Side-chain changes in a nanobody against a SiaC family protein

The target was a SiaC family regulatory phosphoprotein domain-containing protein from Bacteroidota.

Target sequence: MNPIKIEGTEDTPAVCLDKTIGVFEVSGRSLPEDAAGFYAPILKWLENYAADPNPKTEFTIKLEYFNTASSKLLLDLLTRLEKISNAKILWYSYEDDEDMQEAGQEFSELVEVPFELKNF

Starting nanobody, numbered sequentially along the chain: QVQLQESGGGLVQPGGSLRLSCAASGFTFRGNPMYWVRQAPEKGLEWVSTIFRKLGFTYYKDSVKGRFTVSRDNAKNTLYLQMNSLKPEDAAQYYCAKNLSPHAKGPRPDVENVYRGQGTQVTVSS

All structures and binding outcomes described here were predicted by computation, and none was measured in an assay.

The first trial made the change G31K in CDR1, where the binder's Gly31 had no lasting contact with the target. Predicted affinity showed an improvement over the starting design, and the variant became the current lead. Lys31 made no lasting contact either, so the contacts did not explain the gain.

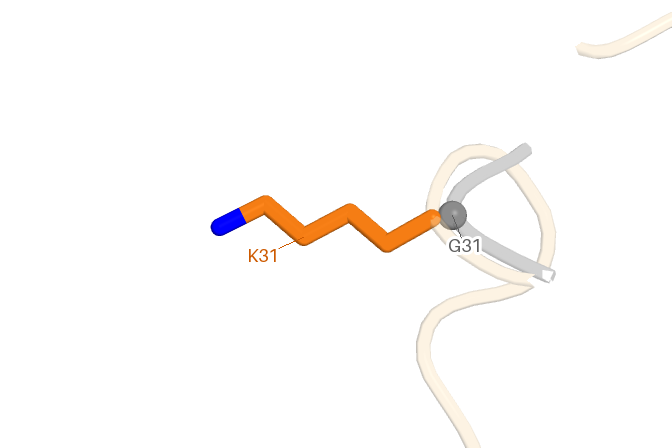
G31K, with the old residue gray and the new one orange; target residues, otherwise blue, are too distant to appear. Only one of the repeated predictions is pictured each time, with dashes for its possible hydrogen bonds; some don't hold up in repeat predictions, and the text doesn't count them.

F57H replaced a CDR2 phenylalanine that lay against the target's Ser71, Lys72, Leu75, Phe107 and Leu110. The prediction flagged it as probably far looser than the current lead. No reliable bound structure emerged, but a smaller, polar ring presumably suited this largely nonpolar patch poorly.

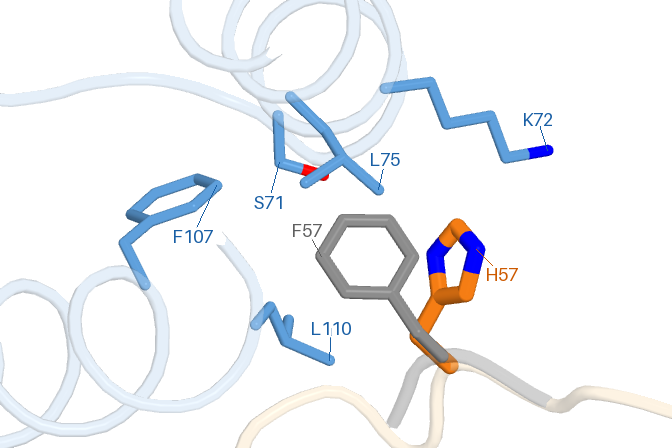
F57H laid onto the current lead's pose, with target Ser71, Lys72, Leu75, Phe107 and Leu110.

R53H altered a CDR2 arginine that formed salt bridges with target Glu106 and Glu109, and also met Glu106 through packing and a backbone hydrogen bond. For this variant, computed affinity declined. His53 kept the packing and the hydrogen bond but neither salt bridge, perhaps giving up attraction with nothing in return.

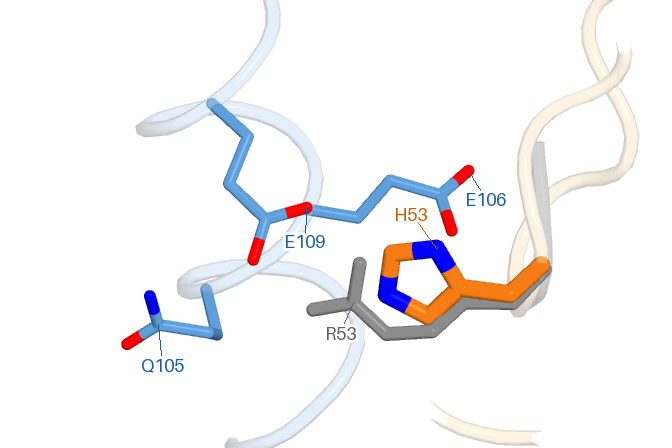
R53H beside target Gln105, Glu106 and Glu109.

F52Y added a hydroxyl to a CDR2 ring that rested on target Glu106 and Leu110. In the model, the variant seemed to bind more strongly than the current lead, and F52Y was carried forward with G31K. Tyr52 kept both contacts. In CDR3, His103 now touched target Gln105 and hydrogen-bonded to target Glu109, which the binder's Lys105 also touched. The gain may therefore have come from better seating of that loop.

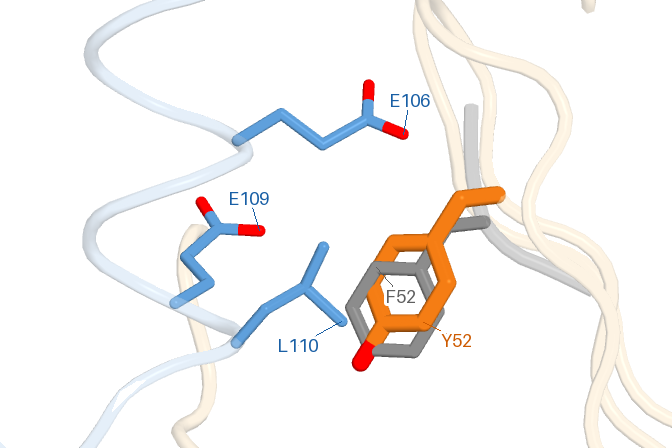
F52Y beside target Glu106, Glu109 and Leu110.

K105W replaced that CDR3 lysine, which also hydrogen-bonded to the backbone of target Ser108 and Val111. Predicted affinity showed a decline from the current lead. Trp105 only grazed target Glu109, and the binder's Tyr59 and His103 lost contacts. A rigid indole probably could not reach the backbone carbonyls as a flexible amine could.

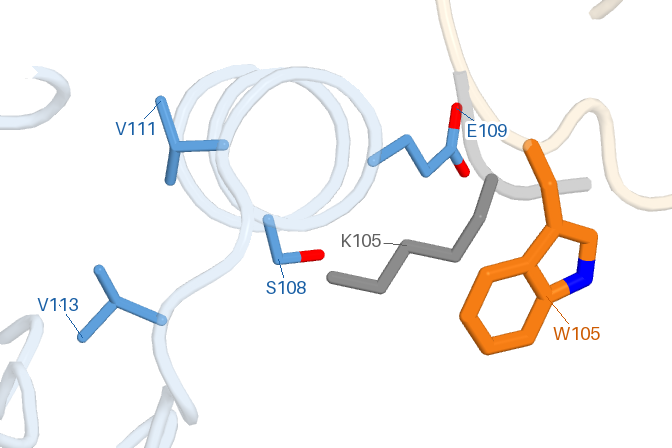
K105W with target Ser108, Glu109, Val111 and Val113.

L55I altered a CDR2 leucine that packed against target Phe66, Glu106 and Phe107, with a backbone hydrogen bond to Glu106. The calculation flagged it as probably much looser than the current lead. Ile55 kept the bond but exchanged target Phe66 for Ala103, while the binder's Lys54 and His103 lost contacts. Branching nearer the backbone apparently spoiled the fit despite similar hydrophobicity.

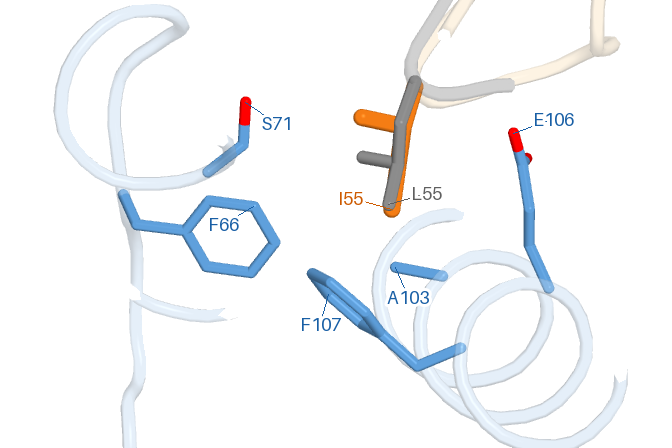
L55I among target Phe66, Ser71, Ala103, Glu106 and Phe107.

H103D put an acid in place of the CDR3 histidine that lay on target Gln105 and Glu109 and hydrogen-bonded to the latter. For this variant, modelled affinity fell. Asp103 held no lasting contact, and the binder's Lys105 lost its bond to target Val111. Repulsion from target Glu109 was a likely cause.

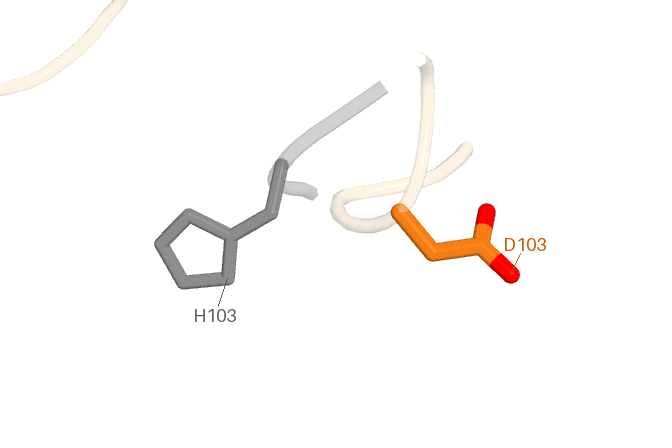
H103D, with the earlier binder laid onto the new pose and no target residue near enough to draw.

Y59W enlarged a CDR2 ring that leaned on target Leu110. The variant was predicted to bind less strongly than the current lead. Trp59 still reached Leu110, but the binder's Tyr52 shifted from target Glu106 to Glu109, and its His103 lost contacts. The extra bulk may have displaced neighbouring side chains.

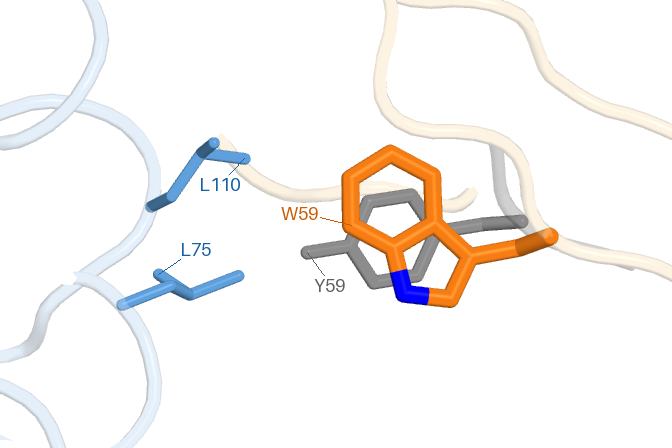
Y59W beside target Leu75 and Leu110.

R53E reversed the charge of the binder's Arg53, whose contact in the current lead was a salt bridge to target Glu109. Predicted affinity registered a decline. Glu53 packed against target Glu106, but its carboxylate lay close to both Glu106 and Glu109, which probably repelled it.

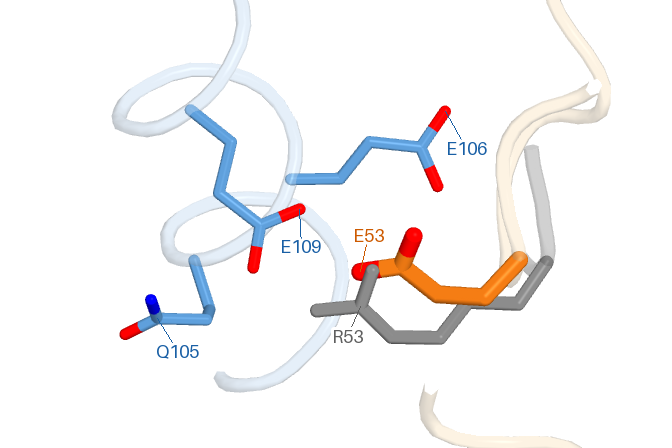
R53E beside target Gln105, Glu106 and Glu109.

F57I put an aliphatic side chain where the binder's Phe57 spanned target Ser71, Lys72, Leu75, Phe107 and Leu110. The prediction marked it as probably far looser than the current lead. Ile57 touched only Leu75 of that group, suggesting that the patch needed the breadth of a ring as well as nonpolar character.

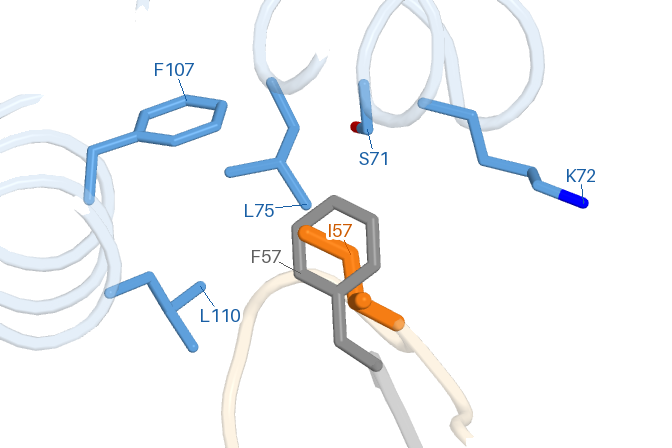
F57I with target Ser71, Lys72, Leu75, Phe107 and Leu110.

R53K exchanged the arginine paired with target Glu109 for another cation. For this variant, computed affinity dropped steeply. Lys53 kept the salt bridge and touched target Glu106, so positive charge alone was evidently insufficient. The cost may have arisen in CDR3, where His103 and Lys105 lost hydrogen bonds to target Glu109 and Ser108, respectively.

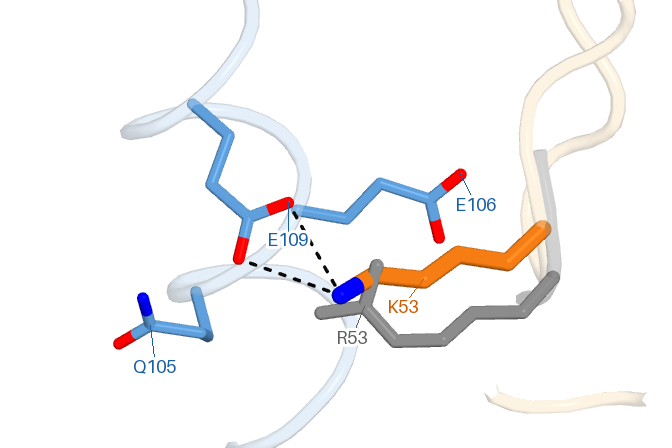
R53K beside target Gln105, Glu106 and Glu109.

G106N added a side chain to a CDR3 glycine whose backbone hydrogen-bonded to that of target Glu109. In the model, the variant seemed to bind far less strongly than the current lead. Asn106 made no lasting contact, and the binder's His103 and Lys105 each lost part of their hold. Glycine's small size and flexibility probably allowed the two backbones to meet.

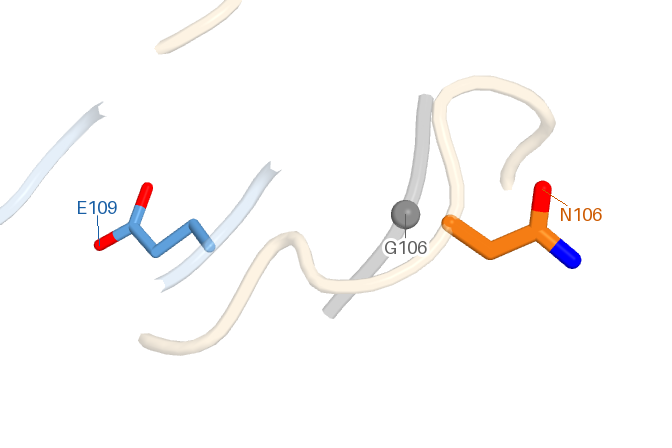
G106N near target Glu109.

Y59H placed a smaller, more polar ring where the binder's Tyr59 met target Leu110. Predicted affinity showed a large decline from the current lead. His59 still touched Leu110 and nothing else shifted, leaving the loss unexplained by contacts, although histidine may have covered the leucine less well.

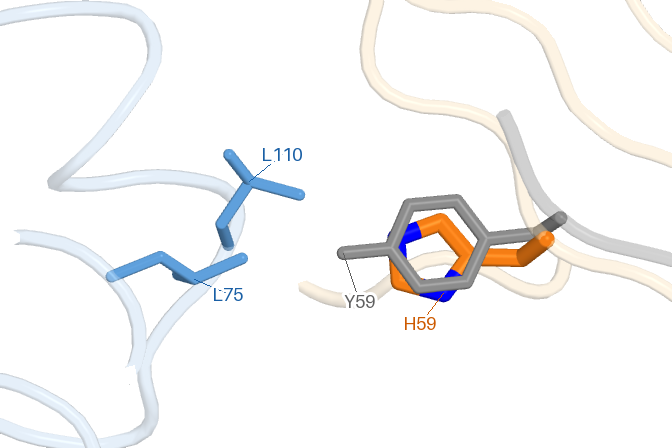
Y59H beside target Leu75 and Leu110.

L55Q introduced an amide where the binder's Leu55 lay against target Phe66, Glu106 and Phe107. The calculation flagged it as probably much looser than the current lead. The variant could not be placed on the target with confidence. Burying a polar group beside two phenylalanines was presumably costly.

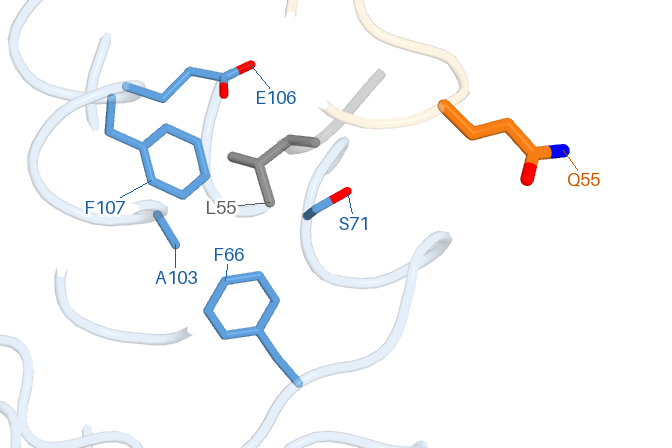
L55Q laid onto the current lead's pose, with target Phe66, Ser71, Ala103, Glu106 and Phe107.

K54N replaced a CDR2 lysine that lay along target Asp99 and Glu102, formed a salt bridge with Asp99 and hydrogen-bonded through its backbone to Glu106. For this variant, modelled affinity fell sharply. Asn54 retained only the backbone bond, apparently lacking the length and charge to engage the acidic pair.

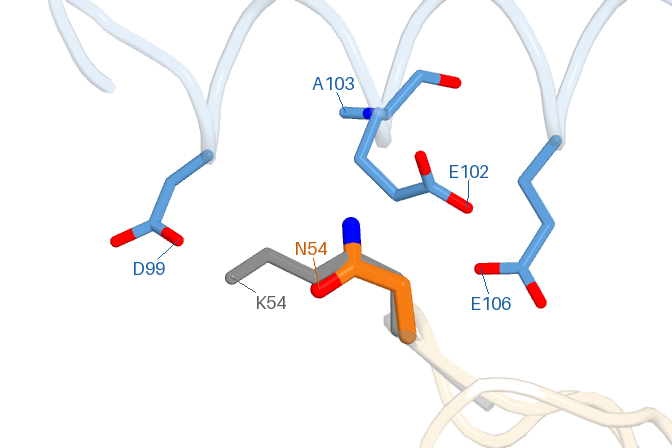
K54N with target Asp99, Glu102, Ala103 and Glu106.

F57Q substituted a flexible amide for the binder's ring on the patch around target Leu75, Phe107 and Leu110. The variant was predicted to bind far less strongly than the current lead. No dependable complex was obtained, consistent with a need for a broad nonpolar surface here.

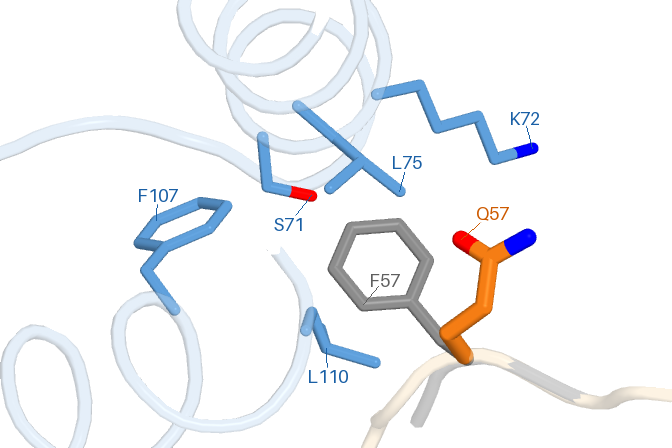
F57Q laid onto the current lead's pose, with target Ser71, Lys72, Leu75, Phe107 and Leu110.

K54A trimmed the lysine that reached target Asp99 and Glu102 to a methyl group. Predicted affinity showed a decline from the current lead. Ala54 lost target Asp99 but touched Glu102 and Glu106 and kept its backbone bond. The binder's Arg53 formed a salt bridge with target Glu102, which may explain why the loss was milder than with asparagine.

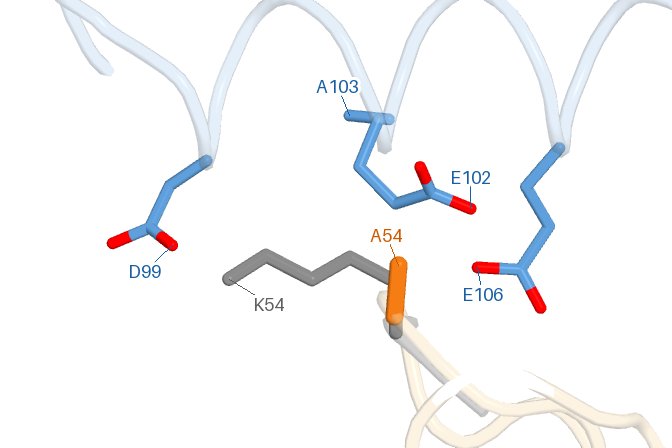
K54A with target Asp99, Glu102, Ala103 and Glu106.

R53P put proline in place of the CDR2 arginine paired with target Glu109. The prediction flagged it as probably tighter than the current lead, and the change was kept. Pro53 gave up the salt bridge and rested on target Glu106, while the binder's Leu55 regained contact with target Ala103. Proline may have held the loop in a favorable shape, a benefit that histidine, glutamate and lysine could not offer.

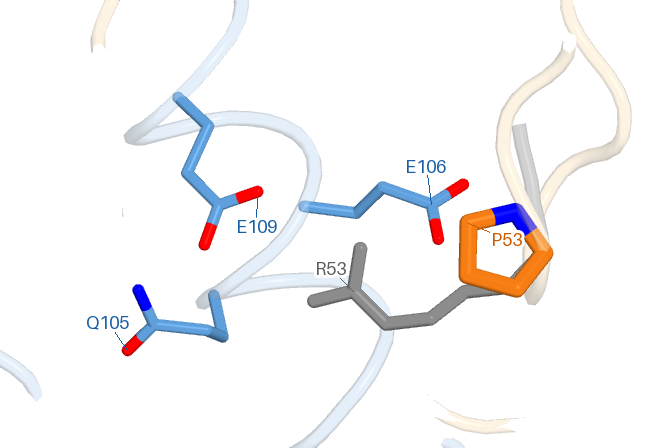
R53P beside target Gln105, Glu106 and Glu109.

The best design overall was G31K+F52Y+R53P. It had a confidently modelled interface and was predicted to bind far better than the starting nanobody.

Final sequence: QVQLQESGGGLVQPGGSLRLSCAASGFTFRKNPMYWVRQAPEKGLEWVSTIYPKLGFTYYKDSVKGRFTVSRDNAKNTLYLQMNSLKPEDAAQYYCAKNLSPHAKGPRPDVENVYRGQGTQVTVSS

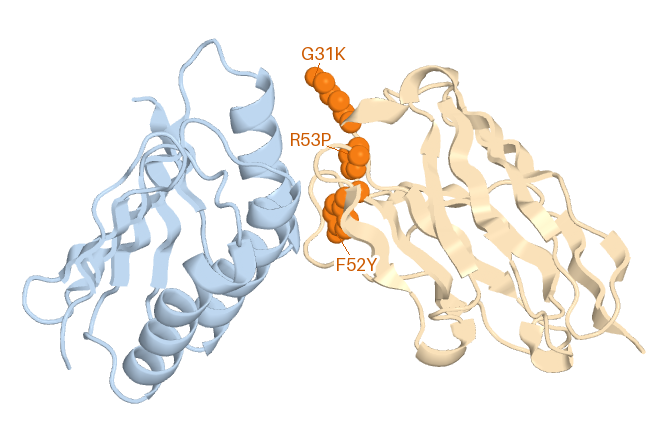
The final complex, with the target pale blue, the binder pale orange and the side chains of G31K+F52Y+R53P as orange spheres.

The predictions favored a binder whose CDR2 covered the target's helical, nonpolar patch with closely fitted side chains: Leu55 against target Phe66 and Phe107, Phe57 across target Leu75, Phe107 and Leu110, and tyrosines at 52 and 59 on target Leu110. They also favored a long cation at binder position 54, facing target Asp99 and Glu102, and proline at 53, where shape appeared to matter more than a salt bridge. In CDR3, His103, Lys105 and Gly106 supplied hydrogen bonds to target Glu109 and its neighbours. Lysine was preferred at binder position 31 without an evident contact.

The predictions disfavored polar or beta-branched replacements at binder positions 55 and 57, histidine or tryptophan at 59, short neutral residues at 54, and added bulk at 105 or 106. They also argued against acids at 53 or 103, near the target's glutamates, and against histidine or lysine at 53.